User: The target is an F-box protein from rosids, and the site is a mostly helical surface. The binder is a 63-residue minibinder.

Target: MEKIGVRRTFPVLAKWYLKAAEGGYVRAMYNASLCYSSGVGLSQSRRQARKWMRRAADRGHSKAQFEHGLALFSEGEMMKAVVYLELATRSGETAATHVKNVILQQLSATSRERALLLAENWRALPSSR

Starting binder: SLEEQMAQLPHLERILDWLKDMLRNKPLSPRFRKVLKSIIKVIEKLYKKVEKKVEEMIEEEEE

Predicted structure:
């Protein structure tokens, strides 16, 4: 007999994260994103992982802001990446500070000013918790 | 705190794995590749710093 109990627990846990994420719980959005990225408990889907990471980041999740910023950088969206990396920095993500500084060196003075202004005026979207 | 420092290591490691995979497998312009390498380098430096700090904190508690 295989590891039935262990496998049932992991898929059930991931589906609970997804249900809670759909209900607006921010930490569950971040965890659902990780499950989609790894394929643990949910069928691996880069698109779904990207979606839930963005949603968590937009609702103030600091690690999601850091990872969303990196995803934006990987897509060539350097100014938008700096905005999210600044938010993550303000929430205490030390790695985000260092990454932000590297990317800032690639931006014009105007783009740097705009990114910092957007971060300063940023407001989190509503969440259940 | 020791717990907070230790928690950074698996998070940074996962991010490094992702960025290194991108560097290896994604077609990137020379400029973008250079910036990505710089990002990997600063995260690696931070990882080593956190790792050393954790080692020091564990040794202090053993005292």
């Amino acid at each position: 007999m295989e590891k039935i109990g262990v496998r049932r627990t992991f898929p059930v846990l991931a589906k609970w994260y997804l249900k809670a994420a759909e209900g607006g719980y921010v930490r569950a959005m971040y965890n659902a994103s990780l499950c989609y990225s790894s394929g643990v408990g949910l069928s691996q889907s880069r698109r779904q992982a990207r979606k839930w990471m963005r949603r968590a980041a937009d609702r103030g999740h600091s690690k999601a802001q850091f990872e969303h910023g990196l995803a934006l950088f990987s897509e060539g969206e350097m100014m938008k990446a700096v905005v999210y990396l600044e938010l993550a920095t303000r929430s205490g993500e030390t790695a985000a500070t260092h990454v932000k500084n590297v990317i800032l060196q690639q931006l014009s003075a105007t783009s740097r000013e705009r990114a910092l202004l957007l971060a300063e005026n940023w407001r989190a979207l509503p969440s259940s918790r | 705190s020791l717990e907070e420092q230790m928690a950074q290591l698996p998070h940074l490691e996962r991010i490094l794995d992702w960025l290194k995979d991108m560097l290896r497998n994604k077609p990137l312009s020379p400029r973008f590749r250079k910036v990505l390498k710089s990002i990997i380098k600063v995260i690696e430096k931070l990882y080593k710093k956190v790792e050393k700090k954790v080692e020091e904190m564990i040794e202090e508690e053993e005292e």

How do they meet?

Model: Binder helix 1 lies against target Phe66, Glu67 and Leu70, while helix 2 covers target Phe73, Val99 and Val102. All structures and binding outcomes here are computed, with no experiment behind them.

User: Each candidate mutates the incumbent, the best binder so far. Do L12M, L36I and I39V improve recognition of the target?

Model: No, predicted recognition worsens greatly, with no reliable pose. Binder Leu12 only grazes the target, but Leu36 and Ile39 share target Phe73, and Ile39 also meets target Val99, Val102 and Ile103. Reshaping one and shortening the other may loosen this hydrophobic cluster.

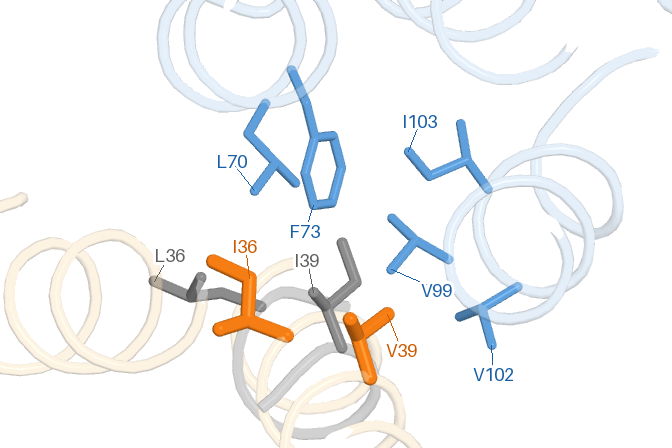
I39V and L36I by target Phe73 and Val99, with old side chains gray, new ones orange and target residues blue. Throughout, dashed lines are the polar contacts of just the one model drawn; only those that persist from model to model count as bonds in the text.

User: V35K with L46H would impair recognition. True?

Model: True, as modelled. Binder Lys35 trades valine's packing against target Phe73 and Gln106 for Val102 contact and a hydrogen bond to Gln105. Binder His46 only brushes target Ala95, and the pose moves.

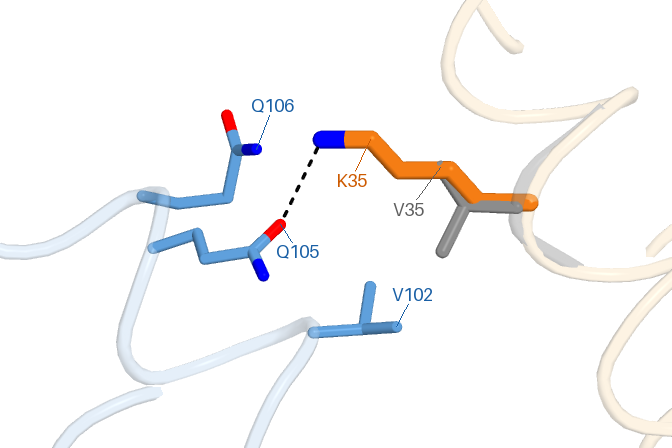
V35K with target Val102, Gln105 and Gln106.

User: What happens to binding with K26L, I39F and L46E?

Model: It likely drops sharply. The binder shifts: its Leu26 loses the hydrogen bond to target Ser74, its Phe39 leaves target Phe73, and its Glu46 finds no lasting partner. A charge probably suits leucine's small hydrophobic patch poorly.

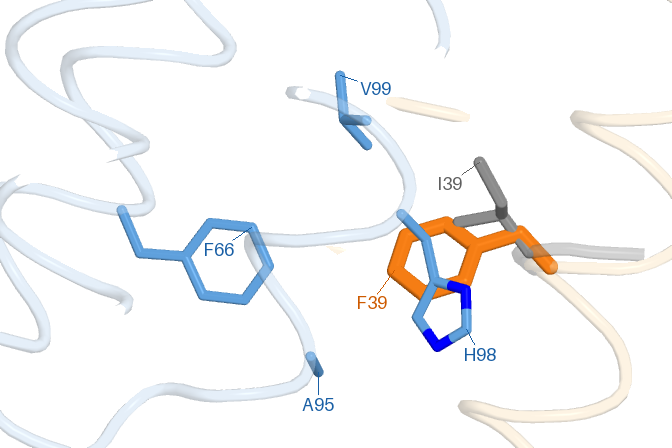
I39F with target Ala95, His98 and Val99.

User: Can the I15L, L36G candidate out-bind the incumbent?

Model: No, it is predicted to fall short. Binder Leu15 keeps isoleucine's partners, but Gly36 hardly reaches target Phe73. Glycine removes packing surface and may destabilize the helix.

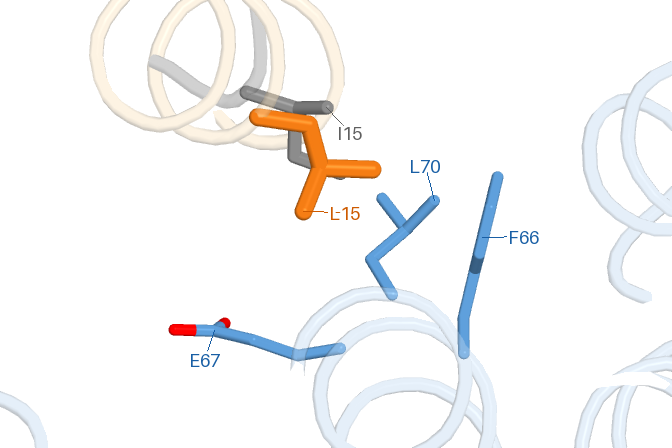
I15L with target Phe66, Glu67 and Leu70.

User: Do R14E and K26R confer improved recognition?

Model: No, predicted recognition is far worse, and the binder's placement is uncertain. Its Arg14 normally hydrogen-bonds to target Tyr30 and forms a salt bridge with target Glu67, which a glutamate would probably repel.

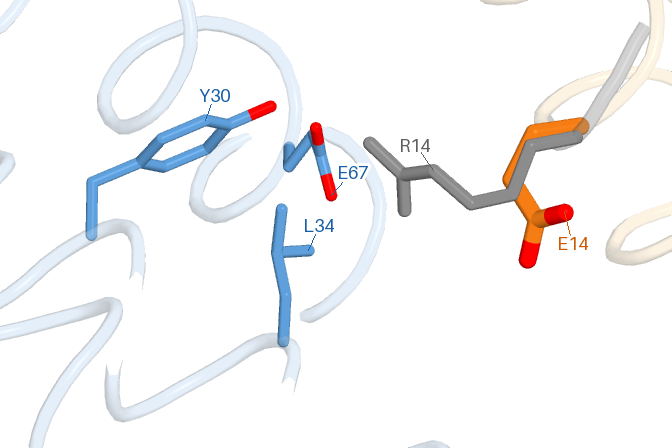
R14E overlaid on the incumbent's pose, by target Tyr30 and Glu67.

User: H11E, L19Y and F32H would impair recognition. True?

Model: True, severely in the prediction, which yields no trustworthy pose. Acid replaces binder His11 beside target Glu67, and a more polar ring replaces binder Phe32 against target Phe73 and Met78. Either could contribute.

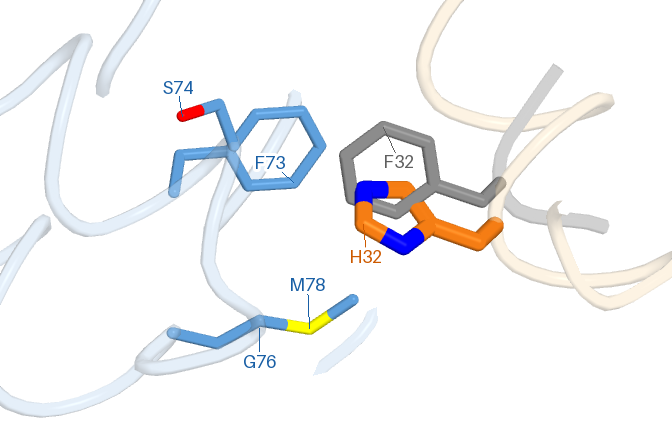
F32H with target Phe73, Ser74 and Met78.

User: What happens to binding with L12Q, I15T and I43F?

Model: It likely falls steeply, and no dependable pose emerges. Threonine may weaken binder Ile15's packing against target Phe66 and Leu70, while phenylalanine may crowd target Val99.

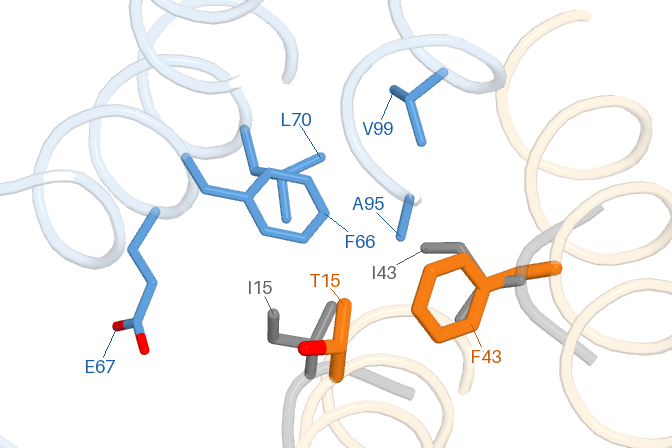
I15T and I43F with target Phe66, Leu70 and Val99.

User: Can R14M with V35P out-bind the incumbent?

Model: No, its predicted binding falls far short. In a displaced pose, binder Met14 touches target Ser37 instead of bonding to Tyr30 and Glu67. Binder Pro35 loses target Phe73 and may distort helix 2.

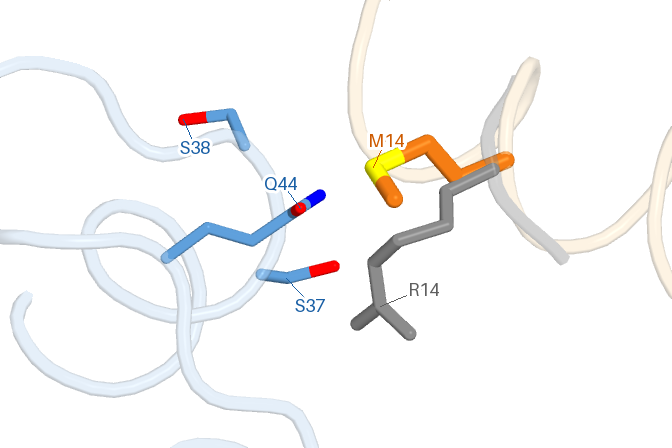
R14M with target Ser37, Ser38 and Gln44.

User: Do W18Y, K26N and I39T improve recognition?

Model: No, modelled recognition is much poorer, with no clear placement. Binder Trp18 covers target Leu70 and Ala71, and tyrosine offers less surface. Threonine brings a hydroxyl into binder Ile39's hydrophobic surroundings, probably another cost.

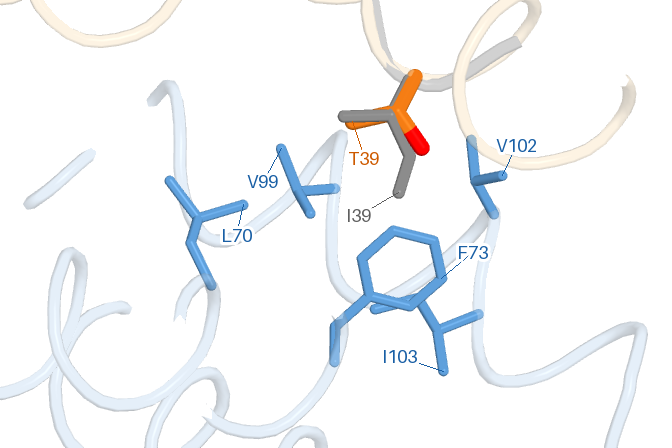
I39T overlaid on the incumbent's pose, by target Phe73, Val99 and Ile103.

User: L12F, R14L and L19N would impair recognition. True?

Model: True, impairment is expected. Binder Leu14 cannot make arginine's polar bonds, and the pose changes. Binder Asn19 hydrogen-bonds to target Ser74 and binder Glu4 pairs with target Arg27, apparently without compensating.

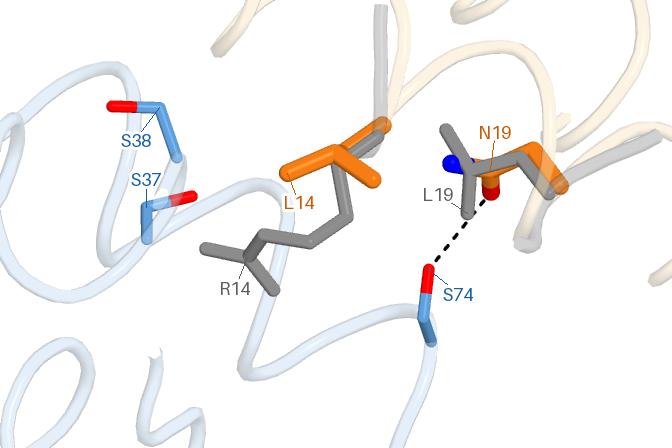
R14L and L19N with target Ser37, Ser38 and Ser74.

User: What happens to binding with R14M, V42L and L46P?

Model: It likely plunges, leaving no credible pose. Methionine cannot keep the salt bridge to target Glu67, and proline may disrupt helix 2 where it meets target Thr94 and Ala95.

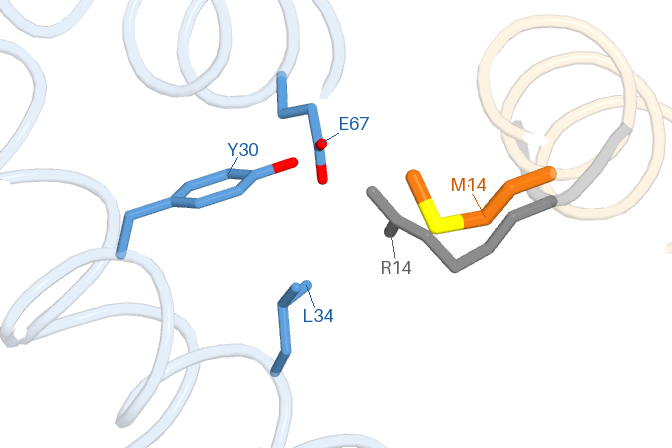
R14M overlaid on the incumbent's pose, by target Tyr30, Leu34 and Glu67.

User: Can the I15L, W18M, I39F candidate out-bind the incumbent?

Model: No, it is predicted to trail badly, with its pose unresolved. Methionine lacks tryptophan's broad face for target Leu70, and phenylalanine may be too bulky between target Phe73 and Val99.

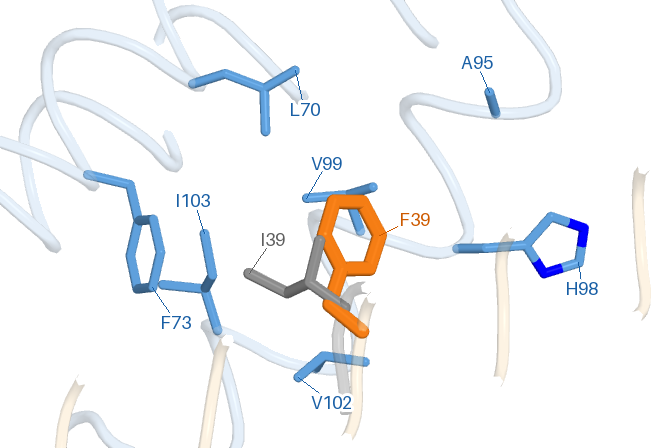
I39F overlaid on the incumbent's pose, by target Phe73 and Val99.

User: Do R14Y and W18Y confer improved recognition?

Model: No, computed recognition worsens greatly. The binder repositions, its Tyr14 merely skimming target Arg46 and its Tyr18 resting on target Ser74. The arginine's salt bridge and the tryptophan's packing are both gone.

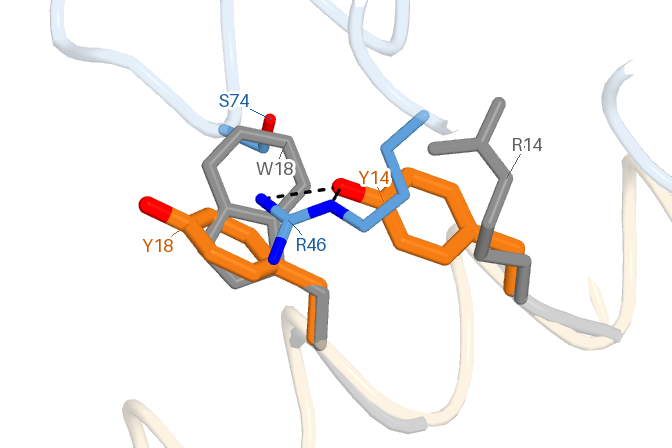
W18Y and R14Y with target Arg46 and Ser74.

User: H11R with V42R would impair recognition. True?

Model: True, heavy impairment is predicted, without a convincing pose. One arginine would sit near positively charged target Lys63. The other replaces a compact valine against target His98 and Val102, where a long, charged chain may fit badly.

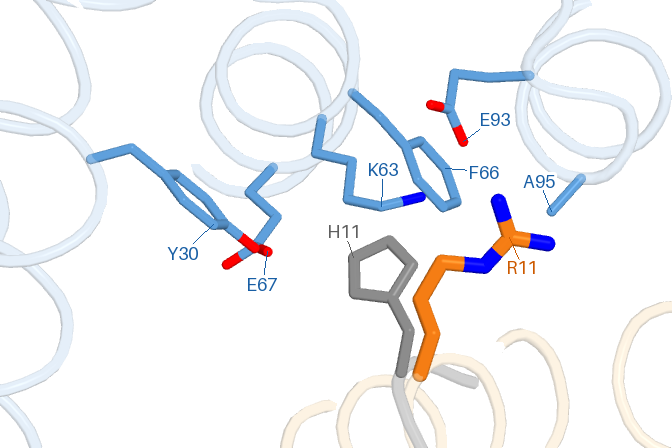
H11R overlaid on the incumbent's pose, by target Lys63, Phe66 and Glu67.

User: What happens to binding with V35I, S38M and I43L?

Model: It likely goes up, and this candidate becomes the incumbent. Binder Ile35 retains target Phe73 and Gln106. Binder Met38 rests against target Val102, which serine scarcely reaches, and binder Leu43 adds target Ala95 to Val99. Fuller hydrophobic coverage is a plausible reason, though no single mutation can take the credit.

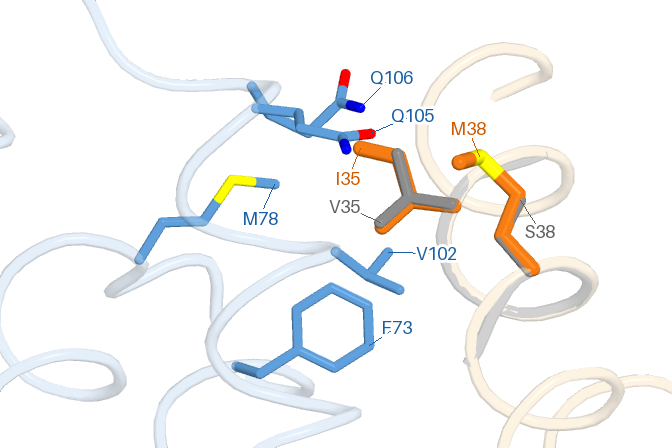
V35I and S38M with target Phe73, Val102 and Gln106.

User: Can adding F32Q and L46Y out-bind this new incumbent?

Model: Yes, by prediction it can, and both mutations carry forward. Binder Gln32 exchanges phenylalanine's packing for hydrogen bonds to the backbone of target Phe73 and Ser74, near a helix end where an amide can satisfy exposed carbonyls. Binder Tyr46 keeps target Thr94, Ala95 and His98 with a larger side chain, and binder Leu19 gains target Leu70. Either mutation may drive the gain.

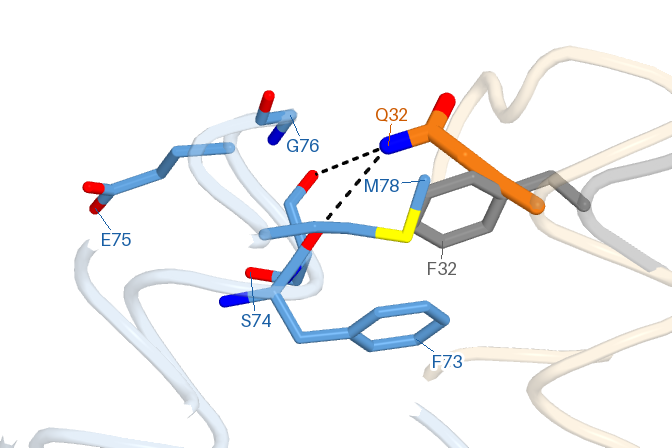
F32Q with target Phe73, Ser74 and Met78.

User: Do M22V and R31N improve recognition?

Model: No; predicted recognition is about the same, so the incumbent stays. Binder Val22 hardly reaches target Ser74, and binder Asn31 loses the hydrogen bond to target Gln106's backbone. These contacts may be dispensable, or offset by binder Lys26 bonding to target Ser74.

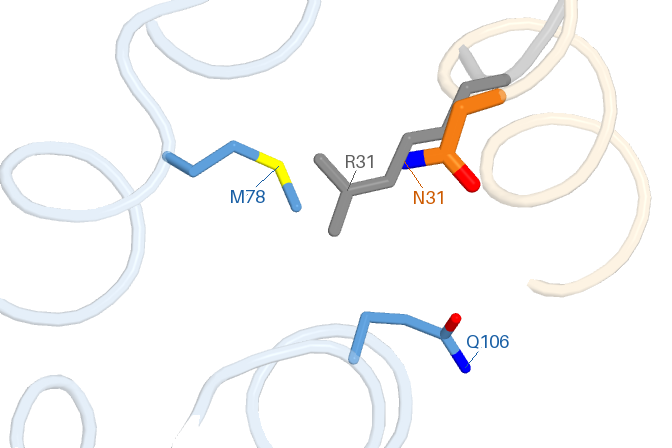
R31N with target Met78 and Gln106.

User: H11M, K45A and I58K would impair recognition. True?

Model: Not true; modelled recognition stays roughly steady, and the incumbent remains. Binder Met11 keeps target Lys63 and Phe66, suggesting that histidine's hydrogen bond to target Glu67 is optional. The other two positions make no lasting target contact.

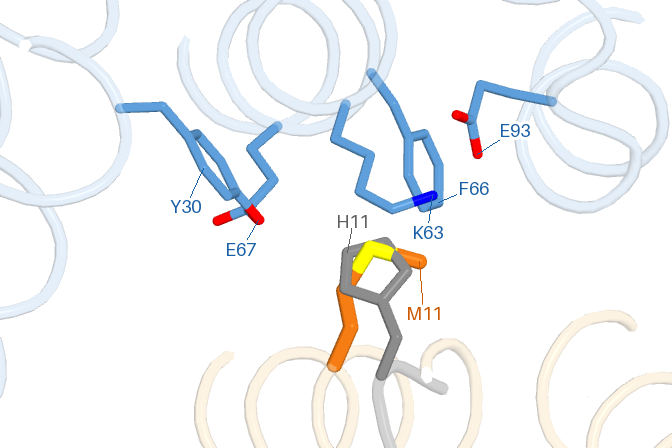
H11M with target Lys63, Phe66 and Glu67.

User: What happens to binding with A7D, H11R and E13G?

Model: It likely stays put, and the mutations are not kept. Binder Arg11 forms a salt bridge with target Glu93, perhaps balancing repulsion from target Lys63, while binder positions 7 and 13 stay off the interface. This tolerance points to V42R as the likelier problem in the earlier pairing with H11R.

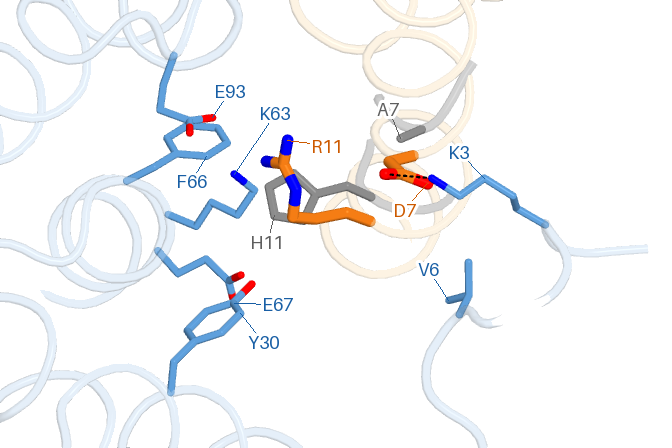
H11R and A7D with target Lys63, Glu67 and Glu93.

User: Which design is best overall?

Model: The best predicted binder carries F32Q, V35I, S38M, I43L and L46Y.

Its sequence: SLEEQMAQLPHLERILDWLKDMLRNKPLSPRQRKILKMIIKVLEKYYKKVEKKVEEMIEEEEE

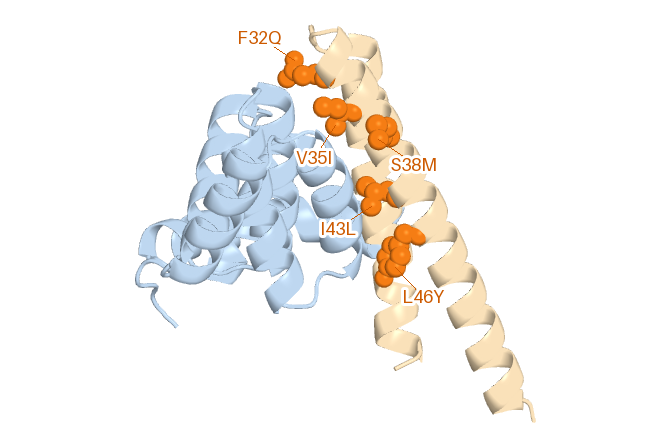
The final complex, with the target pale blue, the binder pale orange and side chains changed from the start as orange spheres.

User: What does this target want from a binder?

Model: On binder helix 1, the predictions favor Arg14 bonding to target Tyr30 and Glu67, with binder Ile15 and Trp18 covering target Leu70. On helix 2, they favor hydrophobic Ile35, Leu36, Met38, Ile39, Val42 and Leu43 over the target's Phe73, Val99 and Val102 patch. Binder Gln32 supplies hydrogen bonds to the target backbone at one end, and binder Tyr46 supplies packing at the other. Binder positions 11, 22 and 31 appear more forgiving.

The predictions disfavor replacing binder Arg14, shrinking Trp18 or resizing Ile39, as well as putting charge, glycine or proline into the hydrophobic face of helix 2. Because the mutations come in groups, these preferences for single positions remain inferences.